Researcher: The target is limonene-1,2-epoxide hydrolase from Actinomycetes: MTPEQTVRAFLEHLSRAESEAALALLDADVEWRNTAMPTFRGERVRQMIGDMERRGVGFEVRWHHVAATGEPDNGTVLTDRTDVLRYSGWETSFRVRGTFTVQDGRITLWDDAFSWLELLGSGVAGLGKMLTSR

The starting nanobody is: QVQLQESGGGLVQAGGSLRLSCAASGNLKNVLATGWYRQAPGKERELVAGIDLDDSTKYADSVKGRFTISRDNAKNTVYLQMNSLKPEDTAVYYCAVLILINVDKFSFAIYWGQGTQVTVSS

Backbone model:
């Protein structure tokens, strides 16, 4: 897979609740960065993603633009996307600019930039009672 | 674990001003953003103004230039100054706080106040 294909597959696996397949695309020493948060590394990232799935956190990605630079097998992927997060009958959608580094078919850097204000402001209650029981 | 109390609502003539307050108490570590929402009858709740931990602000287009959000960290209070009020600003105004409740699990929650009524008469 190209770096772009790897990044697309990673987020699309998460959107299908296929955490094991998504985690297989991460490097052992992956860095996960999010706006205004500490950097998470390695096994901690895997544990966090697995825990989010076990807690029933829903995820959806809507692609706007994806571009890659560097080598065909080792490169940087720039993404412009909308992410949707769902939990306990609540849902939010927000624009994300994410930078990924891919080495030997595995993601070494996952660096998302987004607005916490947009995440807060786009949040809505869904079909609350039925969904919160999940 | 977080309680929000809105105040400052009421009845006001068009062109008038109100100042809403949102006082927060409880476990306030790791607040990522605070926002004011409003909900008019038959409409969905919408963000009116928000402020993040870096004092960046965001406003709905319908209130830009008329409303100002501000924060007093010493009082754990966020304010919404509402000027040049119009009848279309009539709604229940809610405070909401986005909090990172467990950084190690990337867990966050939104807490809501009970709301304060703002009524703008023509």
């Amino acid at each position: 897979m190209t770096p772009e294909q790897t990044v697309r597959a990673f987020l699309e696996h998460l959107s299908r609740a296929e955490s094991e397949a998504a985690l297989a695309l991460l490097d052992a020493d992956v860095e996960w960065r999010n706006t205004a948060m500490p950097t998470f590394r390695g096994e901690r990232v895997r544990q966090m993603i697995g825990d989010m799935e076990r807690r029933g956190v829903g995820f959806e990605v809507r692609w706007h633009h994806v571009a890659a630079t560097g080598e065909p097998d080792n490169g940087t992927v720039l993404t412009d996307r909308t992410d949707v997060l769902r939990y306990s009958g609540w849902e939010t959608s927000f624009r994300v600019r994410g930078t990924f580094t891919v080495q030997d078919g595995r993601i070494t850097l996952w660096d998302d930039a987004f607005s916490w204000l947009e995440l807060l402001g786009s949040g809505v209650a869904g079909l609350g009672k039925m969904l919160t029981s999940r | 674990q977080v309680q929000l109390q809105e105040s400052g609502g009421g009845l006001v003539q068009a062109g008038g001003s109100l100042r809403l307050s949102c006082a927060a108490s409880g476990n306030l570590k790791n607040v990522l953003a605070t926002g004011w929402y409003r909900q008019a009858p038959g409409k969905e709740r919408e963000l009116v103004a928000g402020i993040d931990l870096d004092d960046s602000t965001k406003y709905a287009d319908s209130v830009k230039g008329r409303f100002t959000i501000s924060r007093d960290n010493a009082k754990n209070t966020v304010y919404l100054q509402m000027n040049s009020l119009k009848p279309e600003d009539t709604a229940v105004y809610y405070c909401a706080v986005l909090i990172l409740i467990n950084v190690d699990k990337f867990s966050f929650a939104i807490y809501w106040g009970q709301g304060t009524q703002v009524t703008v008469s023509s």

Modeller: All structures and effects here are computed predictions, untested by experiment.

Researcher: Numbering each chain sequentially, what does Leu53→Met + Ser107→Glu + Phe108→Ile do in the nanobody?

Modeller: The predicted effect is positive, making this the parent sequence. Met53 in CDR2 settles against target Ala36, and Glu107 in CDR3 against target Arg55, plausibly helped by opposite charges. The smaller Ile108 keeps target Trp116 but gives up Leu85, Trp90 and Leu119.

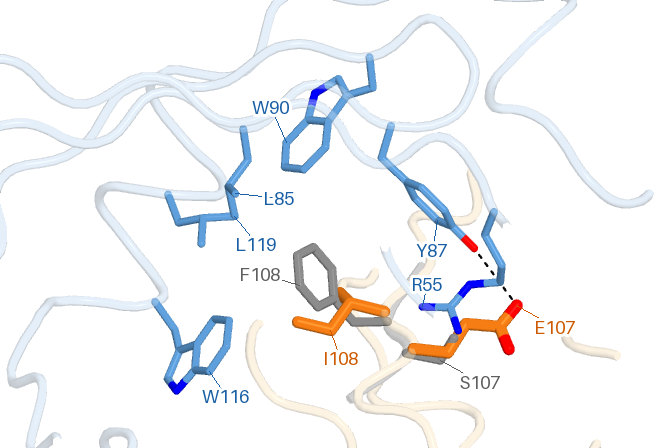
Phe108→Ile and Ser107→Glu near target Arg55, Trp90 and Trp116, with old side chains gray, new ones orange and target residues blue. Here and below, any dashes link polar atoms that lie close in one sampled model; some don't hold up in repeat predictions, and the text doesn't count them.

Researcher: And Lys105→Thr + Ala109→Tyr?

Modeller: Negative, by prediction. Thr105 keeps the backbone hydrogen bond to target Arg55 and adds contact with Asp51, while Tyr109 grazes target Tyr87. These contacts don't explain the decline.

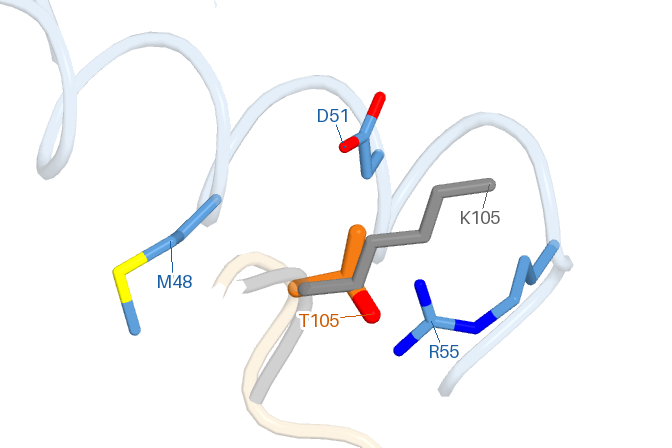
Lys105→Thr beside target Met48, Asp51 and Arg55.

Researcher: What about Asp52→Trp + Leu98→Trp + Phe106→Trp + Tyr111→Ser?

Modeller: The predicted effect is strongly negative, with no reliable binding arrangement. Asp52 and Leu98 lay against the target's Trp116–Leu120 stretch of helix, and Phe106 among target Trp32, Met37 and Met48. Tryptophans may overcrowd these sites.

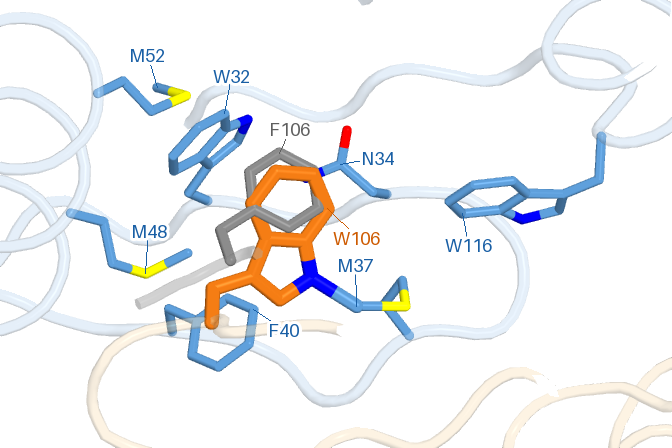
Phe106→Trp among target Trp32, Met37, Met48 and Met52.

Researcher: How does Ala33→Val + Val103→Arg + Asp104→Glu + Phe106→Gly fare?

Modeller: Its predicted effect is positive, and it becomes the parent sequence. Val33 in CDR1 presses on target Trp116, Leu117 and Leu120, which alanine only brushed, suggesting a better hydrophobic fit. Gly106 surrenders phenylalanine's packing and the nanobody repositions, with Arg103 on target Pro38 and Glu104 near Arg44. No single substitution can take the credit.

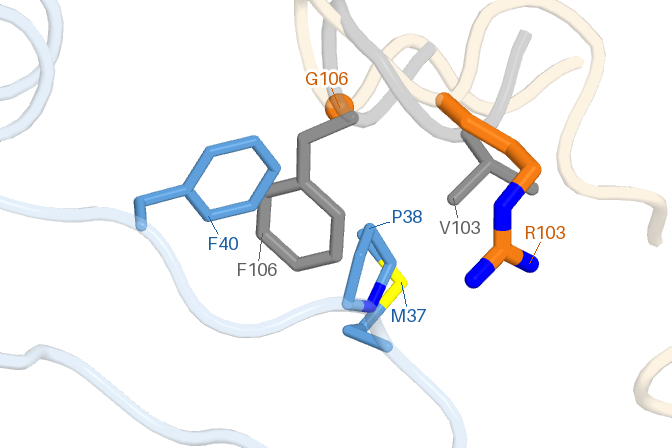
Phe106→Gly and Val103→Arg near target Met37, Pro38 and Phe40, with the old binder laid onto the new pose.

Researcher: Take Val33→Phe + Asp52→Pro + Thr57→Val + Gly106→Leu.

Modeller: A large negative effect is predicted, and the complex becomes uncertain. Phenylalanine may not fit where Val33 met the target helix, and proline could distort CDR2 beside target Leu117.

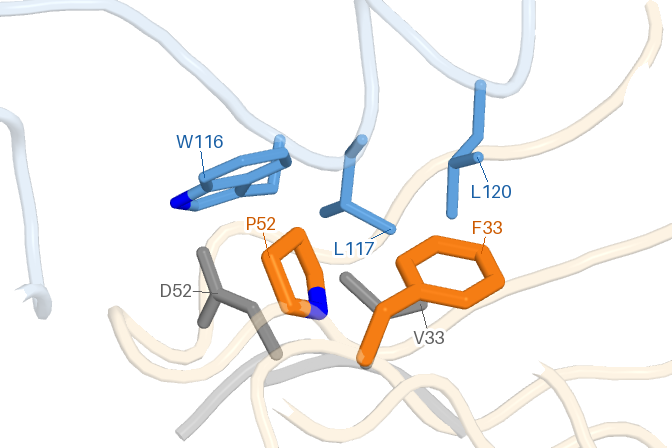
Val33→Phe and Asp52→Pro by target Trp116, Leu117 and Leu120, with the variant laid onto the earlier pose.

Researcher: What of Val33→Leu + Ser56→Asn + Leu98→Ile + Tyr111→Ser?

Modeller: The prediction is strongly negative. Leu33 keeps valine's partners, but Ile98 loses target Trp116, Ser111 loses target Arg134, and the nanobody shifts. Side-chain shape may matter as much as hydrophobicity here.

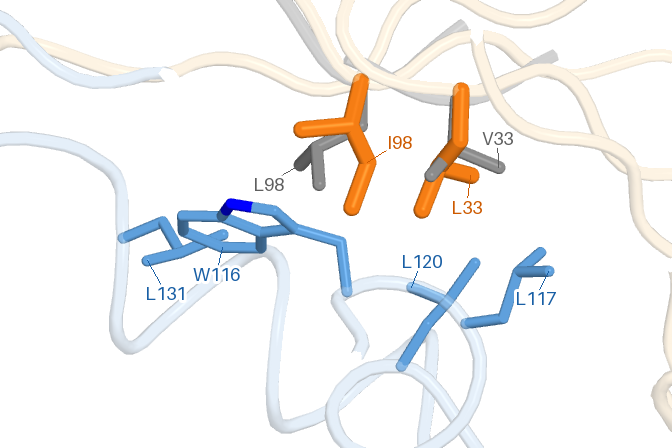
Val33→Leu and Leu98→Ile against target Trp116, Leu117 and Leu120.

Researcher: And Leu98→Arg + Glu104→Ile + Tyr111→Asn?

Modeller: This has a sharply negative predicted effect, leaving no dependable placement. Arginine brings charge where Leu98 met target Trp116 and Leu120, probably a poor match, and the tyrosine that lay against target Arg134 is gone.

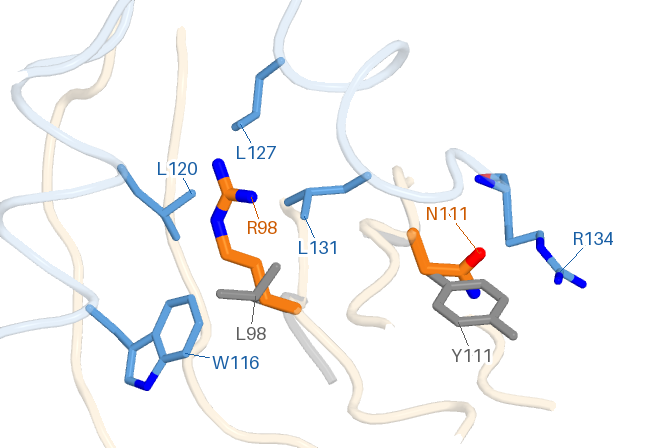
Leu98→Arg and Tyr111→Asn near target Trp116, Leu120 and Arg134, with the variant laid onto the earlier pose.

Researcher: How about Leu32→Phe + Arg103→Tyr + Ile108→Arg + Ala109→His?

Modeller: The effect is predicted to be heavily negative, without a trustworthy pose. Leu32 and Ile108 both rested on target Trp116, Ile108 also on Met37. Extra bulk and charge may disrupt that nonpolar patch.

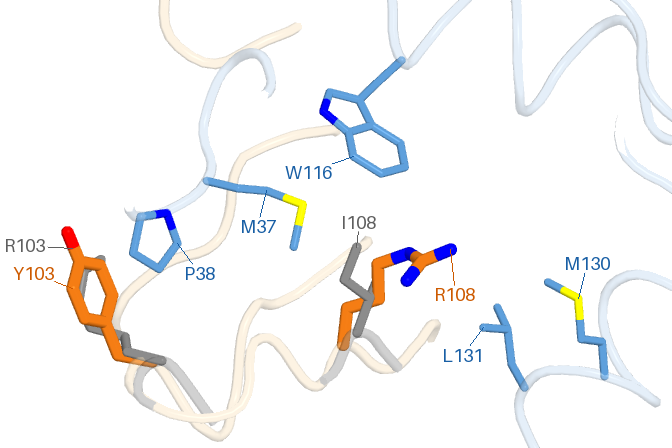
Ile108→Arg and Arg103→Tyr near target Met37, Pro38 and Trp116.

Researcher: What happens with Asp52→Asn + Arg103→Lys + Gly106→Gln + Ile110→Asp?

Modeller: The predicted effect is very negative. Gln106 gains hydrogen bonds to target Thr39 and Arg44, but the pose moves, and Asp110 loses isoleucine's backbone pairing with target Thr132 and Arg134. Its charge may suit the nonpolar surroundings poorly.

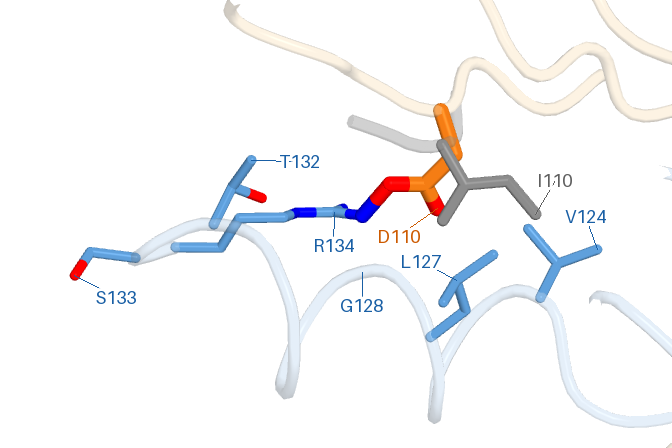
Ile110→Asp near target Val124, Gly128, Thr132 and Arg134.

Researcher: And Ile101→Thr + Gly106→Lys?

Modeller: Strongly negative, the prediction says. Thr101 loses a faint contact with target Arg134, while Lys106 gains packing on target Pro38 and Phe40 and a hydrogen bond to Thr39's backbone. The contacts leave the drop unexplained, though the loop may need glycine's flexibility.

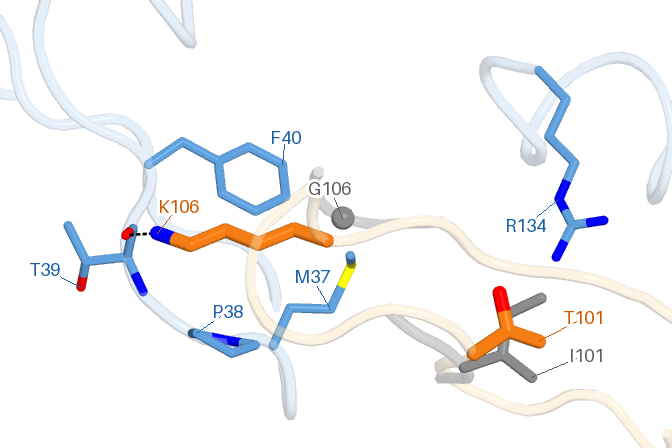
Gly106→Lys and Ile101→Thr with target Pro38, Thr39, Phe40 and Arg134.

Researcher: What does Val33→Gly + Ile101→Val + Arg103→His do?

Modeller: It has a large negative effect in the prediction. His103 keeps target Pro38, but Val101 no longer reaches target Arg134, and Gly33 abandons target Trp116, Leu117 and Leu120, probably leaving a hydrophobic gap.

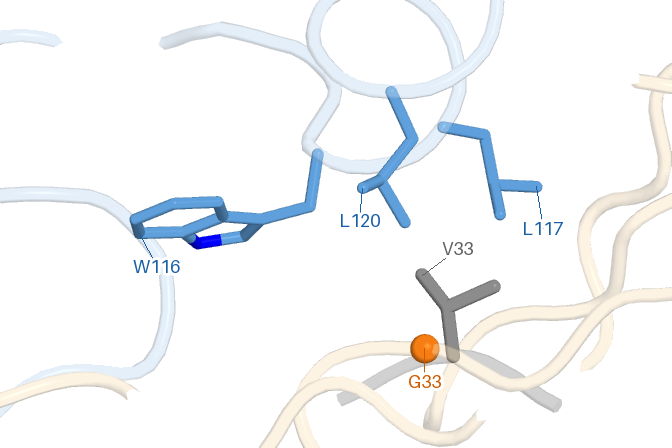
Val33→Gly opposite target Trp116, Leu117 and Leu120.

Researcher: How does Lys105→Thr + Ile110→Leu compare?

Modeller: The predicted effect is positive, so this is now the parent sequence. Leu110 trades backbone pairing with the target's tail for hydrophobic packing on its Leu127. Thr105 stays loosely near target Phe40 and Met48, and also appeared in an unfavorable variant, so leucine seems the likelier contributor.

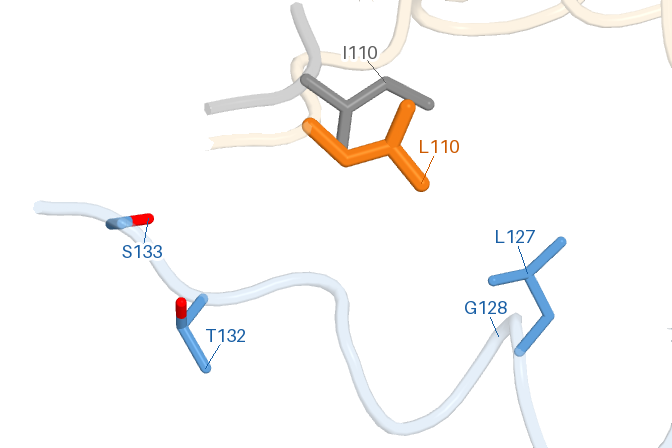
Ile110→Leu near target Leu127, Thr132 and Ser133.

Researcher: Take Leu100→Phe + Ile108→Pro + Tyr111→Lys.

Modeller: That is predicted to be strongly negative. Phe100 trades target Pro38 for Ala36, and Pro108 leaves target Met37 and Trp116 for Leu131. Lys111's new hydrogen bond to target Arg134's backbone apparently cannot compensate.

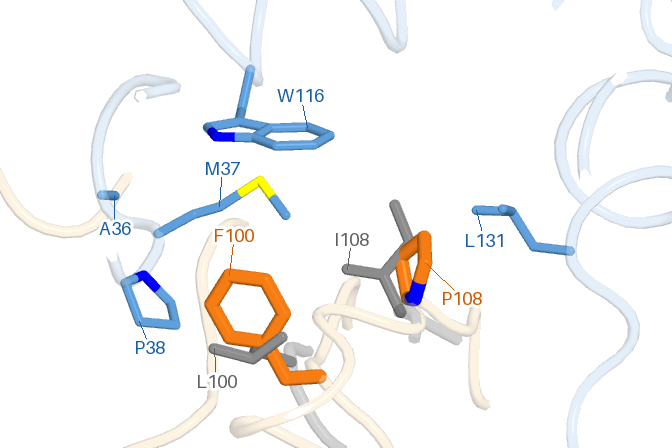
Leu100→Phe and Ile108→Pro around target Met37, Pro38, Trp116 and Leu131.

Researcher: What about Met53→Tyr + Asn102→Asp + Ala109→Tyr?

Modeller: The predicted effect is about neutral, and the parent sequence stays. Tyr53 rests on target Ala36 as methionine did, position 102 still has no steady partner, and Tyr109 adds target Leu131. These positions seem tolerant.

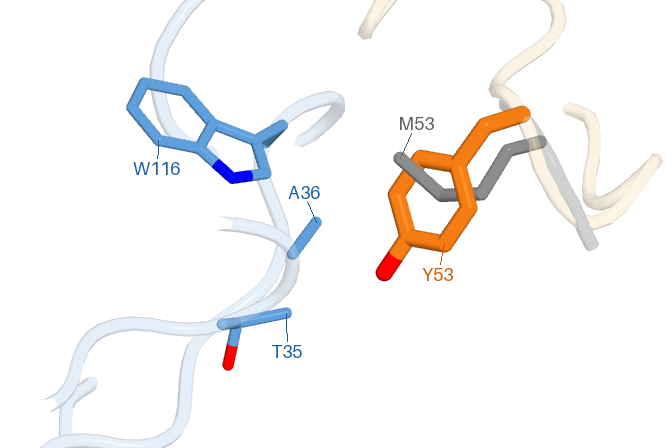
Met53→Tyr beside target Thr35, Ala36 and Trp116.

Researcher: And Ile51→Met + Lys58→Trp + Gly106→Lys?

Modeller: A strongly negative effect is predicted. Trp58 keeps target Leu117 but exchanges Glu118 for Gly121, giving up a possible charge attraction. Lys106 again adds packing around target Pro38 and Phe40 without rescuing the variant.

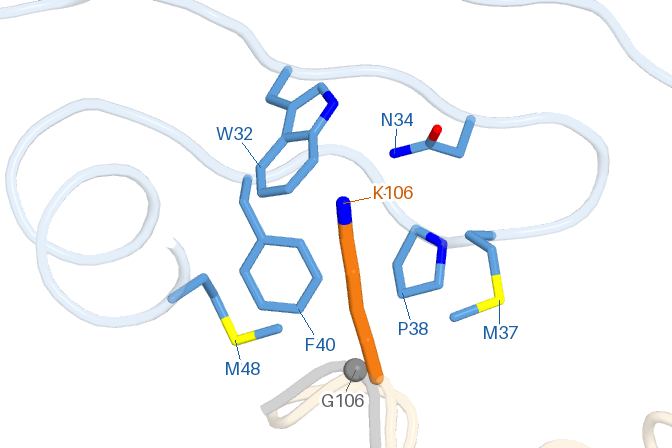
Gly106→Lys by target Met37, Pro38 and Phe40.

Researcher: How does Leu110→Phe + Tyr111→Thr do?

Modeller: Its predicted effect is negative. Phe110 leaves target Leu127 for Leu120 and Leu131, Thr111 loses a light touch on target Arg134, and framework Leu47 comes off target Gly121. The ring may fit less well than leucine.

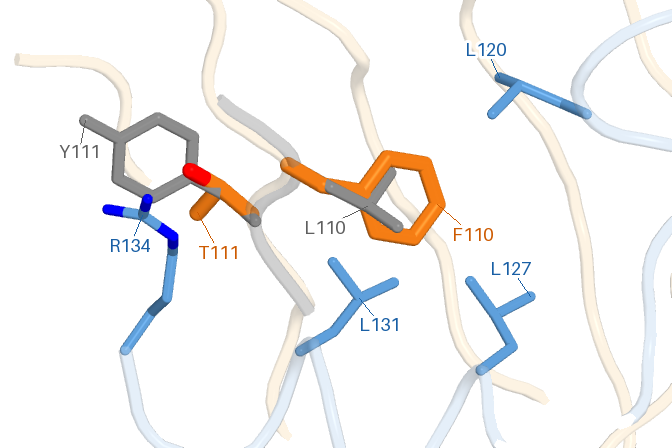
Leu110→Phe and Tyr111→Thr near target Leu120, Leu127, Leu131 and Arg134.

Researcher: And Leu32→Met + Gly50→Ala + Thr105→Arg?

Modeller: The prediction is very negative. Met32 keeps target Trp116 and adds Ala36, while Ala50 and Arg105 contact the target only lightly. The pose shifts and Leu100 loses target Met37, which may outweigh framework Tyr37's new hydrogen bond to target Leu120.

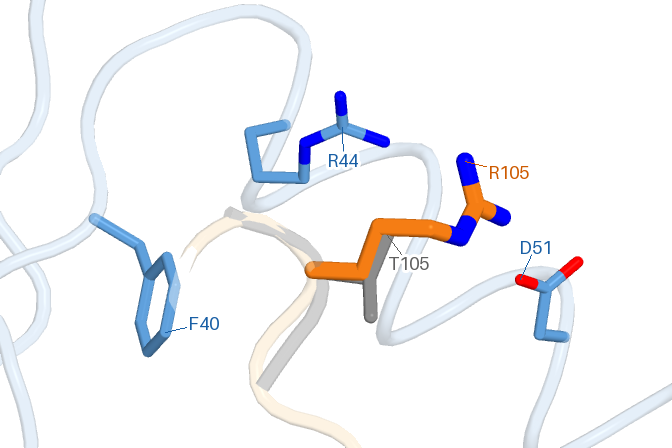
Thr105→Arg near target Phe40, Arg44 and Asp51.

Researcher: Which design comes out best overall?

Modeller: The one carrying Ala33→Val + Leu53→Met + Val103→Arg + Asp104→Glu + Lys105→Thr + Phe106→Gly + Ser107→Glu + Phe108→Ile + Ile110→Leu. It is predicted to be far better than the start, with a confidently modelled interface: QVQLQESGGGLVQAGGSLRLSCAASGNLKNVLVTGWYRQAPGKERELVAGIDMDDSTKYADSVKGRFTISRDNAKNTVYLQMNSLKPEDTAVYYCAVLILINRETGEIALYWGQGTQVTVSS

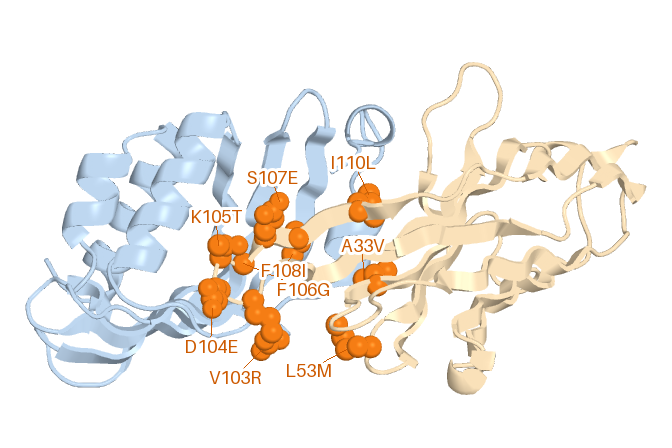
The final complex, target pale blue and binder pale orange, with side chains that differ from the start as orange spheres.

Researcher: What does this target want from a binder?

Modeller: The predictions favor medium-sized aliphatic side chains on its hydrophobic surface. The nanobody's Leu32, Val33, Leu98 and Ile108 surround target Trp116, with Val33 also reaching Leu117 and Leu120. Leu100 covers target Met37 and Pro38, while Leu110 and framework Tyr37 and Trp112 meet target Leu127. Among the charged residues, Asp52 lies on target Leu117, Lys58 on Glu118 and Arg103 on Pro38, and Glu104 makes a backbone hydrogen bond to target Arg44.

The predictions disfavor aromatic bulk, charge or lost side chains at the aliphatic positions. They also favor keeping the nanobody's Gly106 and Tyr111, since every variant replacing either fares worse, even with added hydrogen bonds. Substitutions always come in groups, so these preferences remain inferences.